# Substitutions in a minibinder against a DUF4279 protein

The starting design was a 63-residue minibinder modelled with two of its strands paired to two strands of a DUF4279 domain-containing protein from Photobacterium leiognathi.

Target: METTYITVDLELHADQPFYTLLSFLNQKYQGTEIYPPDQYHSQWMANISFTDHSSANRCLKIHCKWLESMPEDVRKEWNNISHKVMNVGYNTSSTHQAFIEQIKPSVIKQLSNLALGFAFTLYPIELED

Starting design: MKITPDDDDTALKIHVDLPITDKEIDFSFTQKTKSGRKWKIRVLQGLKDGKPFAKLTFEEIKN

The predicted pose of the binder on its target:
């Protein structure tokens, strides 16, 4: 069993609604919604799943490039979002000793320019047999 | 768990020891890489829907 890349999710949490950004996001990611605070979380939230690429670095590069095209009025809302994270999901091996991944320099630069954090979420696969 | 800067000043290499267990872990620390970038890193481990998971979150600290 080897570690398997699943997807990248863009997580956005903000103290204010971000409707101008939402309109921009829907130009490429149709069906994106924002959700108001409720009894379980105190912030406005959105999540966008990117399922169109076979590697984390490629997926991050392509979607960051599009986000870099946001106009100034959208960028103002983007800059006010308190949690902006690209979360990369993996199924991990129960038989390997380590998970190893590298984020390429060009992708790190794009994330930094967009003030995006990133995350790895690791789901171990258990073998019952 | 080790977070090892790459010799390339701008890359970030992540090394996580396996297996990931259901032991609850939640801590944060700061690390500076060879490029001079500073990262706040949160390490979270526990259960989600009865299954183990780990999440490592990296947020750049800019001055």
């Amino acid at each position: 069993m080897e570690t398997t890349y699943i997807t990248v999710d863009l997580e956005l949490h903000a103290d204010q609604p971000f409707y101008t950004l939402l309109s921009f996001l829907n130009q490429k990611y149709q069906g994106t919604e924002i959700y108001p605070p409720d009894q379980y979380h105190s912030q406005w939230m959105a999540n966008i799943s990117f399922t169109d690429h076979s590697s984390a670095n490629r997926c991050l590069k392509i979607h960051c490039k599009w986000l870099e095209s946001m106009p100034e009025d959208v960028r103002k809302e983007w800059n006010n979002i308190s949690h902006k994270v690209m979360n990369v999901g993996y199924n991990t091996s129960s038989t390997h000793q380590a998970f190893i991944e590298q984020i390429k320099p060009s992708v790190i630069k794009q994330l930094s320019n967009l003030a995006l954090g990133f995350a790895f979420t690791l789901y171990p696969i258990e073998l019952e047999d | 768990m080790k977070i090892t800067p790459d010799d390339d000043d701008t890359a970030l290499k992540i090394h996580v020891d396996l297996p990931i267990t259901d032991k609850e872990i939640d801590f944060s620390f700061t690390q500076k890489t060879k490029s001079g970038r500073k990262w706040k890193i949160r390490v979270l481990q526990g259960l989600k829907d009865g299954k183990p998971f780990a999440k490592l979150t990296f947020e750049e600290i800019k001055n």

Binder L12, I14 and V16 in strand 1 formed backbone hydrogen bonds with target I103, E101 and F99, while binder A54, L56 and F58 in strand 4 paired with target L122, F120 and F118. Binder loop residue L18 rested against target T92 and H96–F99. Binder K55 formed a salt bridge with target E11, and binder R37, E60 and K62 hydrogen-bonded to target S112.

All structures and effects of substitutions were computed, not measured. Each mutant was made from and compared with the reference, the best design up to that point.

## 1. L18->F and K62->N

The L18->F, K62->N mutant was predicted to bind less strongly than the starting design. Neither new residue kept a stable contact, so the binder lost both the fit of L18 against target T92 and H96–F99 and the hydrogen bonds from K62 to target S112. Phenylalanine may have been too bulky and asparagine too short, but their effects could not be separated.

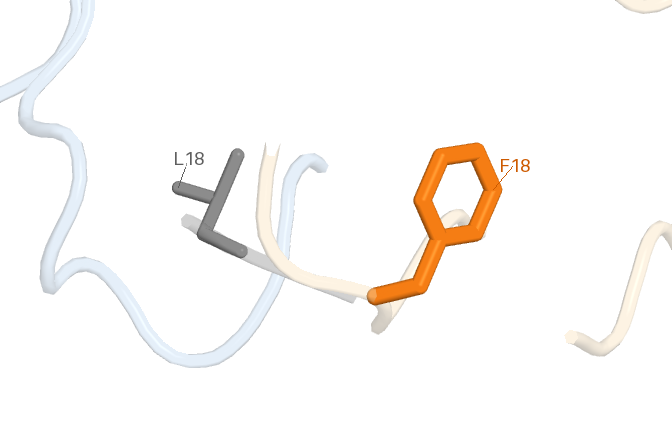
L18->F, with the old binder overlaid on the new pose, the old side chain gray and the new one orange; target residues, otherwise blue, are too distant to be drawn. Dashes in these pictures mark polar contacts in a single prediction; the discussion ignores those that don't recur across predictions.

## 2. A11->G and H15->E

The predicted effect of A11->G with H15->E was to strengthen binding. Binder G11 only grazed target I103–P105, where alanine had rested on P105, and binder E15 kept the contacts of histidine with target A98 and I100. These contacts did not explain the gain. Both substitutions were carried forward in the new reference.

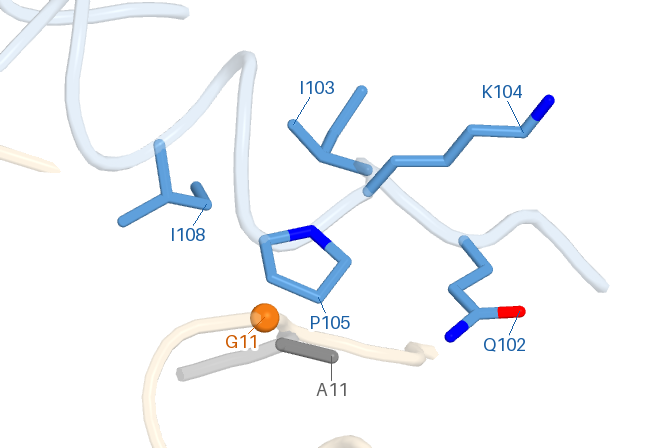
A11->G beside target Q102–P105 and I108.

## 3. V16->T and L18->K

For V16->T with L18->K, the prediction was much weaker binding. Binder T16 kept the strand pairing and added a hydrogen bond to the backbone of target F99, but lost valine's packing against target F99 and L122. Binder K18 merely brushed target Q97. Polar side chains seemed poorly suited to this hydrophobic patch.

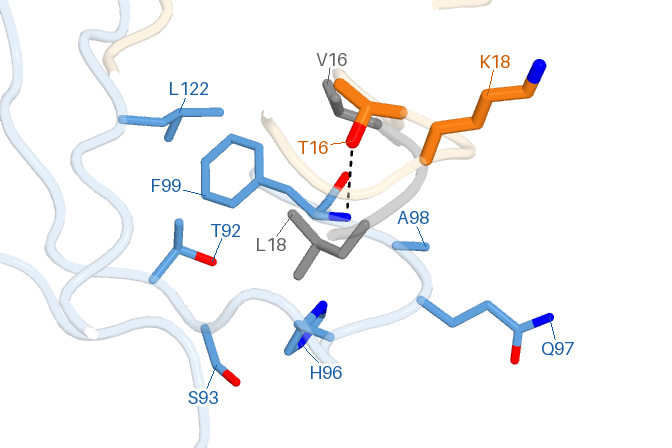
V16->T and L18->K with target T92, H96–F99 and L122.

## 4. F53->Y and F58->S

The F53->Y, F58->S mutant was expected to bind far less strongly. It could not be placed reliably on the target, leaving its contacts unknown. In the reference, binder F53 met target Y123 and binder F58 lay against target F118 and F120. Removing the latter ring was the more drastic chemical change, although it was not tested alone.

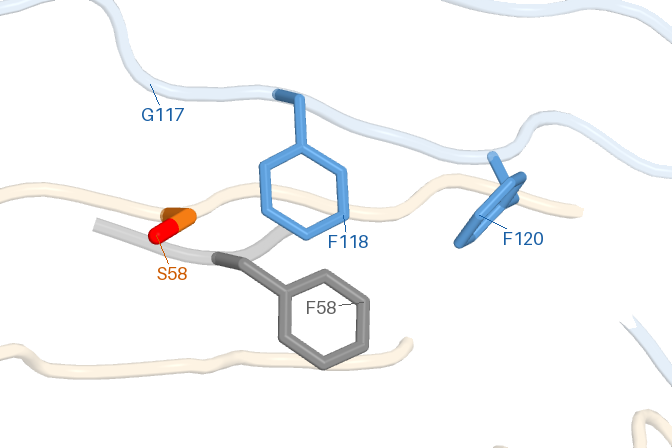
F58->S, overlaid on the reference pose, with target G117, F118 and F120.

## 5. L18->P and F53->Y

Together, L18->P and F53->Y left predicted binding about as it was, and the reference was retained. Proline has no amide hydrogen, and binder P18 lost the backbone bond to target Q97, yet it still fitted against target T95, Q97 and A98. A new backbone hydrogen bond from binder I20 to target S94 may have compensated. Binder Y53 preserved the contact with target Y123.

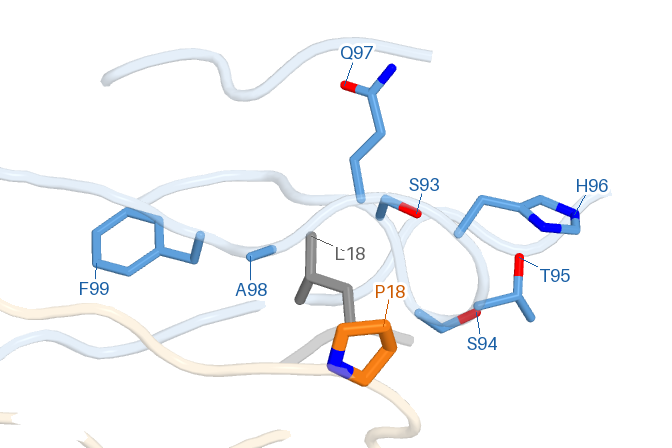
L18->P alongside target S93–F99.

## 6. D6->L and K62->E

For D6->L with K62->E, the computed outcome was worse. Binder D6 had no persistent contact in the reference, whereas L6 reached target T121 and Y123 in an altered pose. Binder E62 lost lysine's hydrogen bonds to target S112, consistent with a carboxylate being unable to donate them. The change of pose made attribution uncertain.

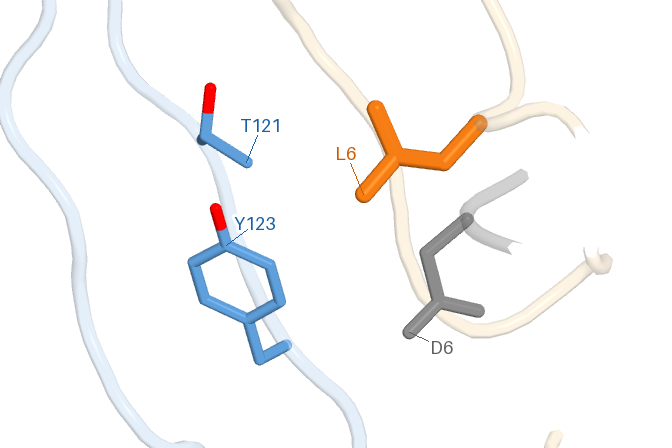
D6->L near target T121 and Y123, with the old binder overlaid on the new pose.

## 7. E15->D and K55->L

The E15->D, K55->L mutant was predicted to bind much less strongly. Binder L55 contacted target T121 but, being uncharged, could not maintain the salt bridge to target E11. Binder D15 exchanged contact with target A98 for a hydrogen bond to target Q97, and binder K13 and L18 also lost packing. Either the missing charge pair or the loosening around strand 1 could have contributed.

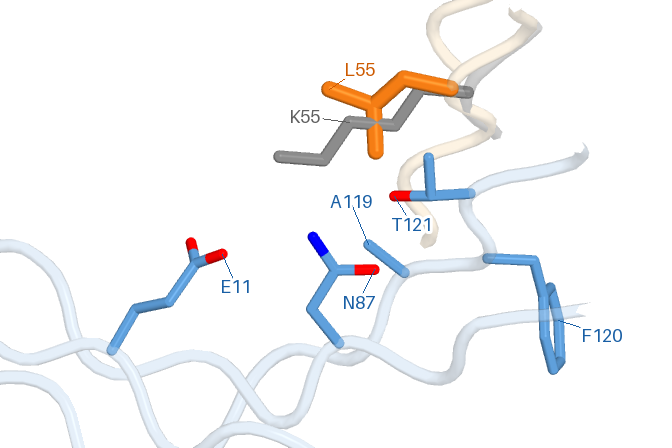
K55->L with target E11, N87 and A119–T121.

## 8. T57->S and K62->N

The modelled effect of T57->S with K62->N was to reduce binding sharply. Lacking threonine's methyl group, binder S57 only skimmed target A119, and binder N62 again failed to engage target S112. Farther away, binder L18 lost packing against target T92, Q97 and A98, suggesting that the disturbance extended across the interface.

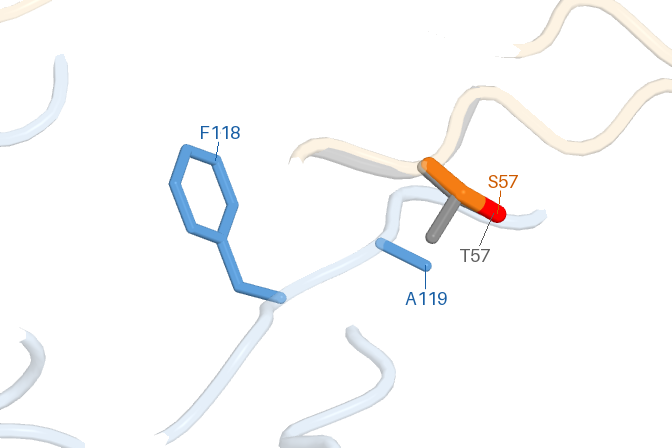
T57->S beside target F118 and A119.

## 9. T57->M and F58->I

For T57->M with F58->I, the prediction was far worse. Binder I58 retained the backbone pairing and still met target F118 and F120, but binder L12 and W39 both lost contact with target F118. Binder M57 touched target A119 more lightly than threonine had. A branched side chain in place of the flat ring may have disorganized the hydrophobic cluster.

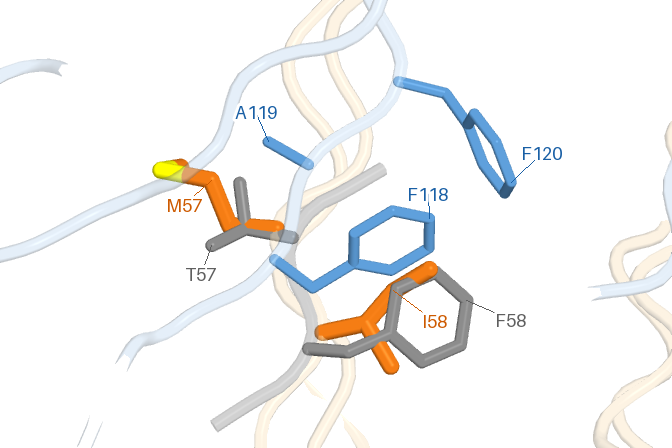
T57->M and F58->I against target F118–F120.

## 10. D7->W and I20->F

The D7->W, I20->F mutant was expected to bind about as strongly as the reference and was not carried forward. Binder W7 reached target I108 and F118, where aspartate had made no lasting contact, and binder F20 met target L122 and P124 as isoleucine had. Any gain was possibly offset, since binder L12 and R37 lost contact with target I108 and binder K62 lost its bond to the target S112 side chain.

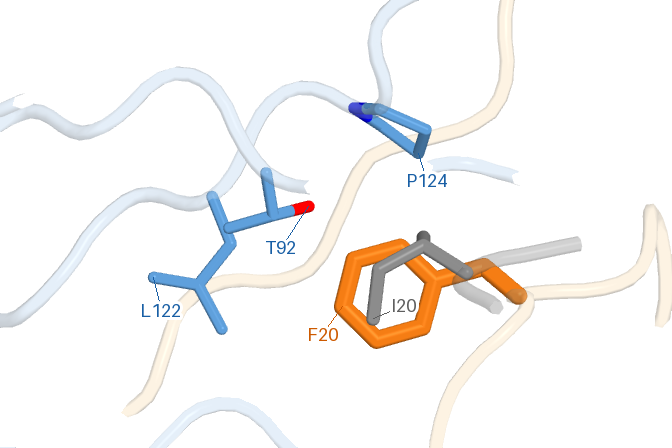
I20->F with target T92, L122 and P124.

## 11. I14->V and K55->S

Combining I14->V with K55->S reduced predicted binding. Binder V14 kept both the backbone bond to target E101 and the contact with target F120. Binder S55 hydrogen-bonded to target T121 but gave up the salt bridge to target E11. A neutral hydrogen bond appeared a poor replacement for the charge pair, though the smaller valine may also have mattered.

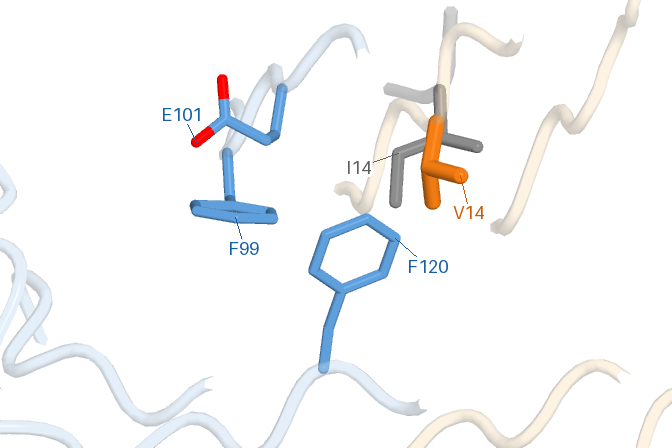
I14->V among target F99, E101 and F120.

## 12. D8->E and F53->M

For D8->E with F53->M, the prediction was essentially no difference, and the reference stood. Binder E8 came just within reach of target P105, while binder M53 kept the contact with target Y123 and added one with T121. Position 53 therefore did not appear to require an aromatic ring.

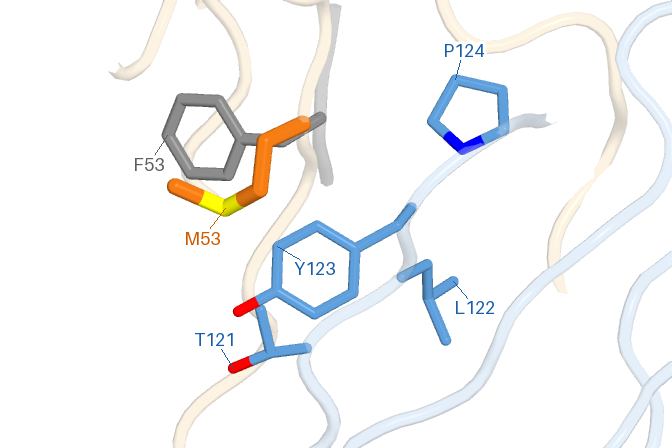
F53->M alongside target T121–P124.

## 13. I14->Y and K55->V

The I14->Y, K55->V mutant was computed to bind far less strongly. Binder Y14 kept isoleucine's contacts and also pressed against target E101 and F118, while binder V55 met target T121 and lost the salt bridge to target E11. Burying a large, hydroxyl-bearing ring may have added to the cost of removing the charge.

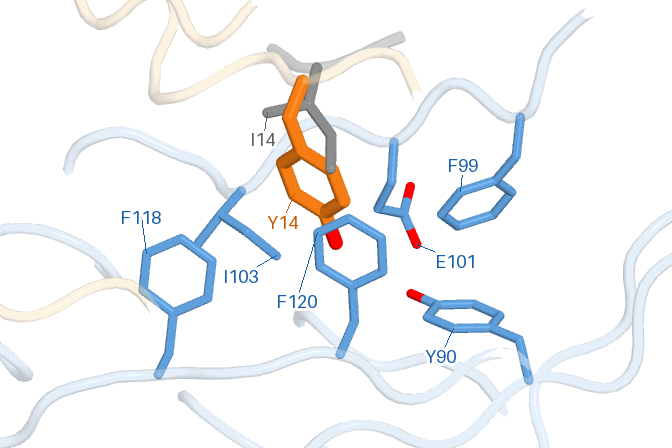
I14->Y among target Y90, F99, E101, I103, F118 and F120.

## 14. D8->F and D17->H

The predicted effect of D8->F with D17->H was to weaken binding. Binder F8 only grazed target Q102, gaining little from its hydrophobic ring. Binder H17 settled on target A98 more firmly than aspartate had, while neighbouring L18 lost contact with target A98 and T92. Histidine may thus have displaced a more useful interaction.

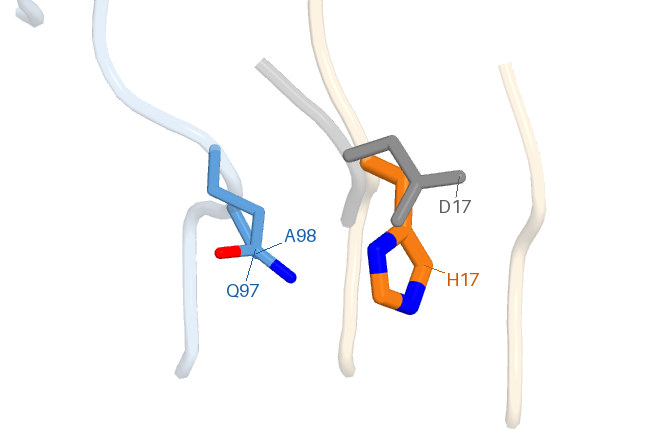
D17->H beside target Q97 and A98.

## 15. T10->D and K55->R

For T10->D with K55->R, the prediction was stronger binding. Binder D10 remained at the fringe of target P105, and binder R55 kept the salt bridge to target E11 and the contact with A119. Arginine's broad guanidinium group may pair better with the carboxylate, but the unchanged contacts did not establish a cause. Both substitutions entered the new reference.

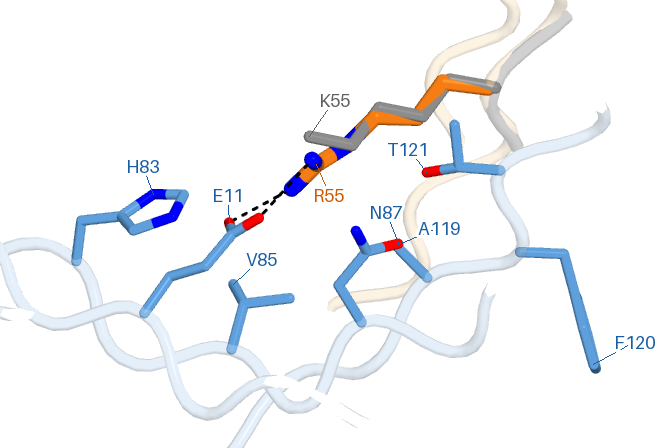
K55->R with target E11, H83, V85, N87 and A119–T121.

## 16. L12->G and L18->A

The L12->G, L18->A mutant was predicted to bind less strongly than the updated reference. Binder G12 preserved the backbone bond to target I103 but had no side chain to meet target F118. Binder A18 lost leucine's packing and its backbone bond to target Q97, only brushing H96. Both truncations presumably reduced hydrophobic burial.

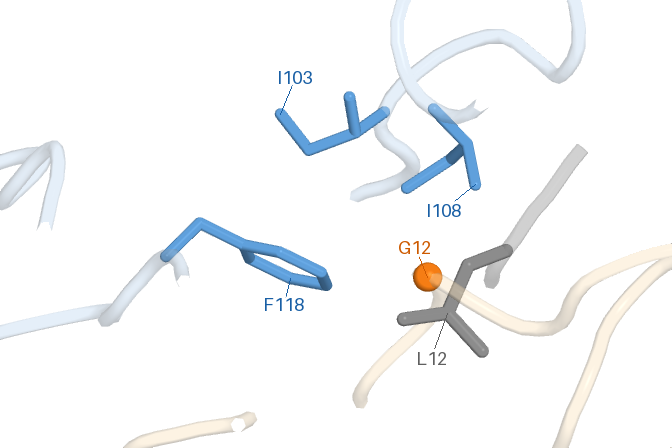
L12->G near target I103, I108 and F118.

## 17. D17->F and F58->W

Introducing D17->F and F58->W greatly reduced modelled binding. Binder W58 stayed on target F118 but lost F120, and binder W39 lost its contact with target F118, suggesting that the larger ring fitted the cluster poorly. Binder F17 remained peripheral, although adjacent L18 lost contact with target F99.

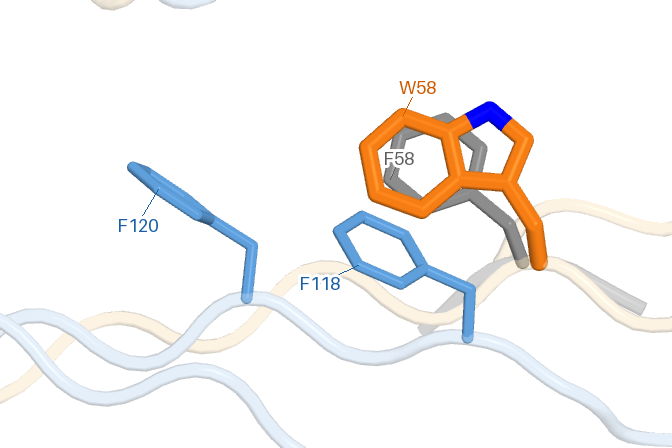
F58->W with target F118 and F120.

## 18. D9->N and L18->V

For D9->N with L18->V, the computed outcome was much worse. Binder position 9 made only slight contact with target P105 before and after. Binder V18 lost target T92, F99 and the backbone bond to Q97, and merely skimmed H96–A98. The shorter, β-branched valine probably could not reproduce leucine's fit despite being hydrophobic.

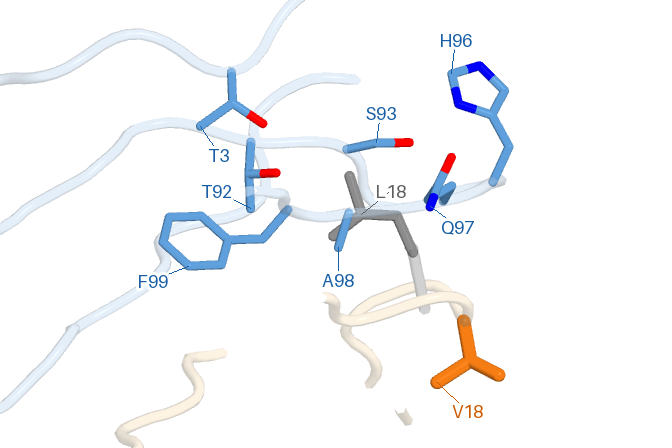
L18->V with target T3, T92, S93 and H96–F99.

## 19. A54->Y and E59->L

The A54->Y, E59->L mutant was expected to bind less strongly. Binder Y54 added side-chain contact to its backbone pairing with target L122, and binder L59, like glutamate, scarcely reached target V85 and G117. Binder L18 gained contact with target L122 but lost A98, F99 and the backbone bond to Q97, possibly because the tyrosine crowded this region.

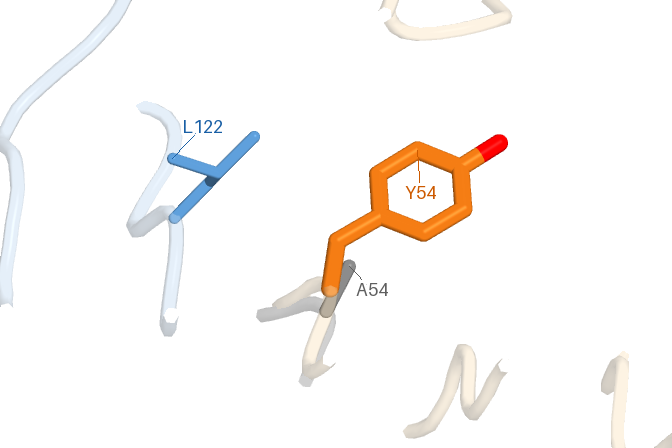
A54->Y beside target L122.

## Final design and preferences of the target

The best design was mutant 15, which carried T10->D, A11->G, H15->E and K55->R. It had a confidently modelled interface and was predicted to bind more strongly than the starting design.

Final design: MKITPDDDDDGLKIEVDLPITDKEIDFSFTQKTKSGRKWKIRVLQGLKDGKPFARLTFEEIKN

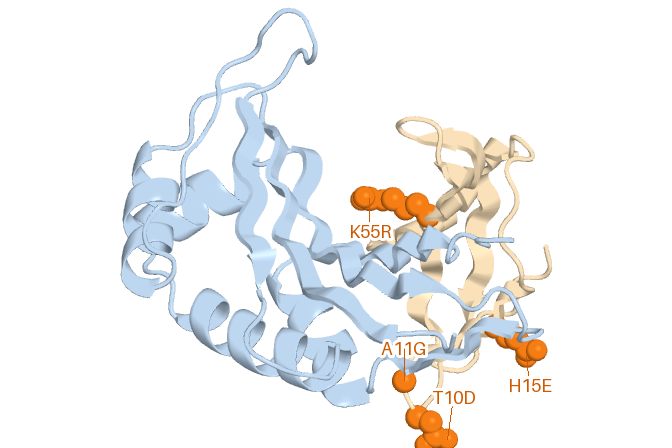
The final complex, with the target pale blue, the binder pale orange and the side chains that differ from the start as orange spheres.

Because substitutions came in pairs, preferences at single positions remained inferences. The predictions favored a binder that paired its backbone with both target strands and covered target F99, F118, F120 and L122 with closely fitting hydrophobic side chains: aliphatic residues at binder positions 12, 14 and 16, leucine at 18 and phenylalanine at 58. Every mutant replacing binder F58 fared far worse, and of the replacements for L18 only proline was tolerated.

They also favored a positive charge at binder position 55 opposite target E11, with arginine in the best design, and a long hydrogen-bond donor such as lysine at 62 near target S112. Binder position 53 accepted tyrosine or methionine, and 20 accepted phenylalanine. The changes to avoid, by these predictions, were neutralizing binder position 55, shortening 62, putting polar or very small residues in the hydrophobic patch, and adding bulk at 14, 17, 54 or 58.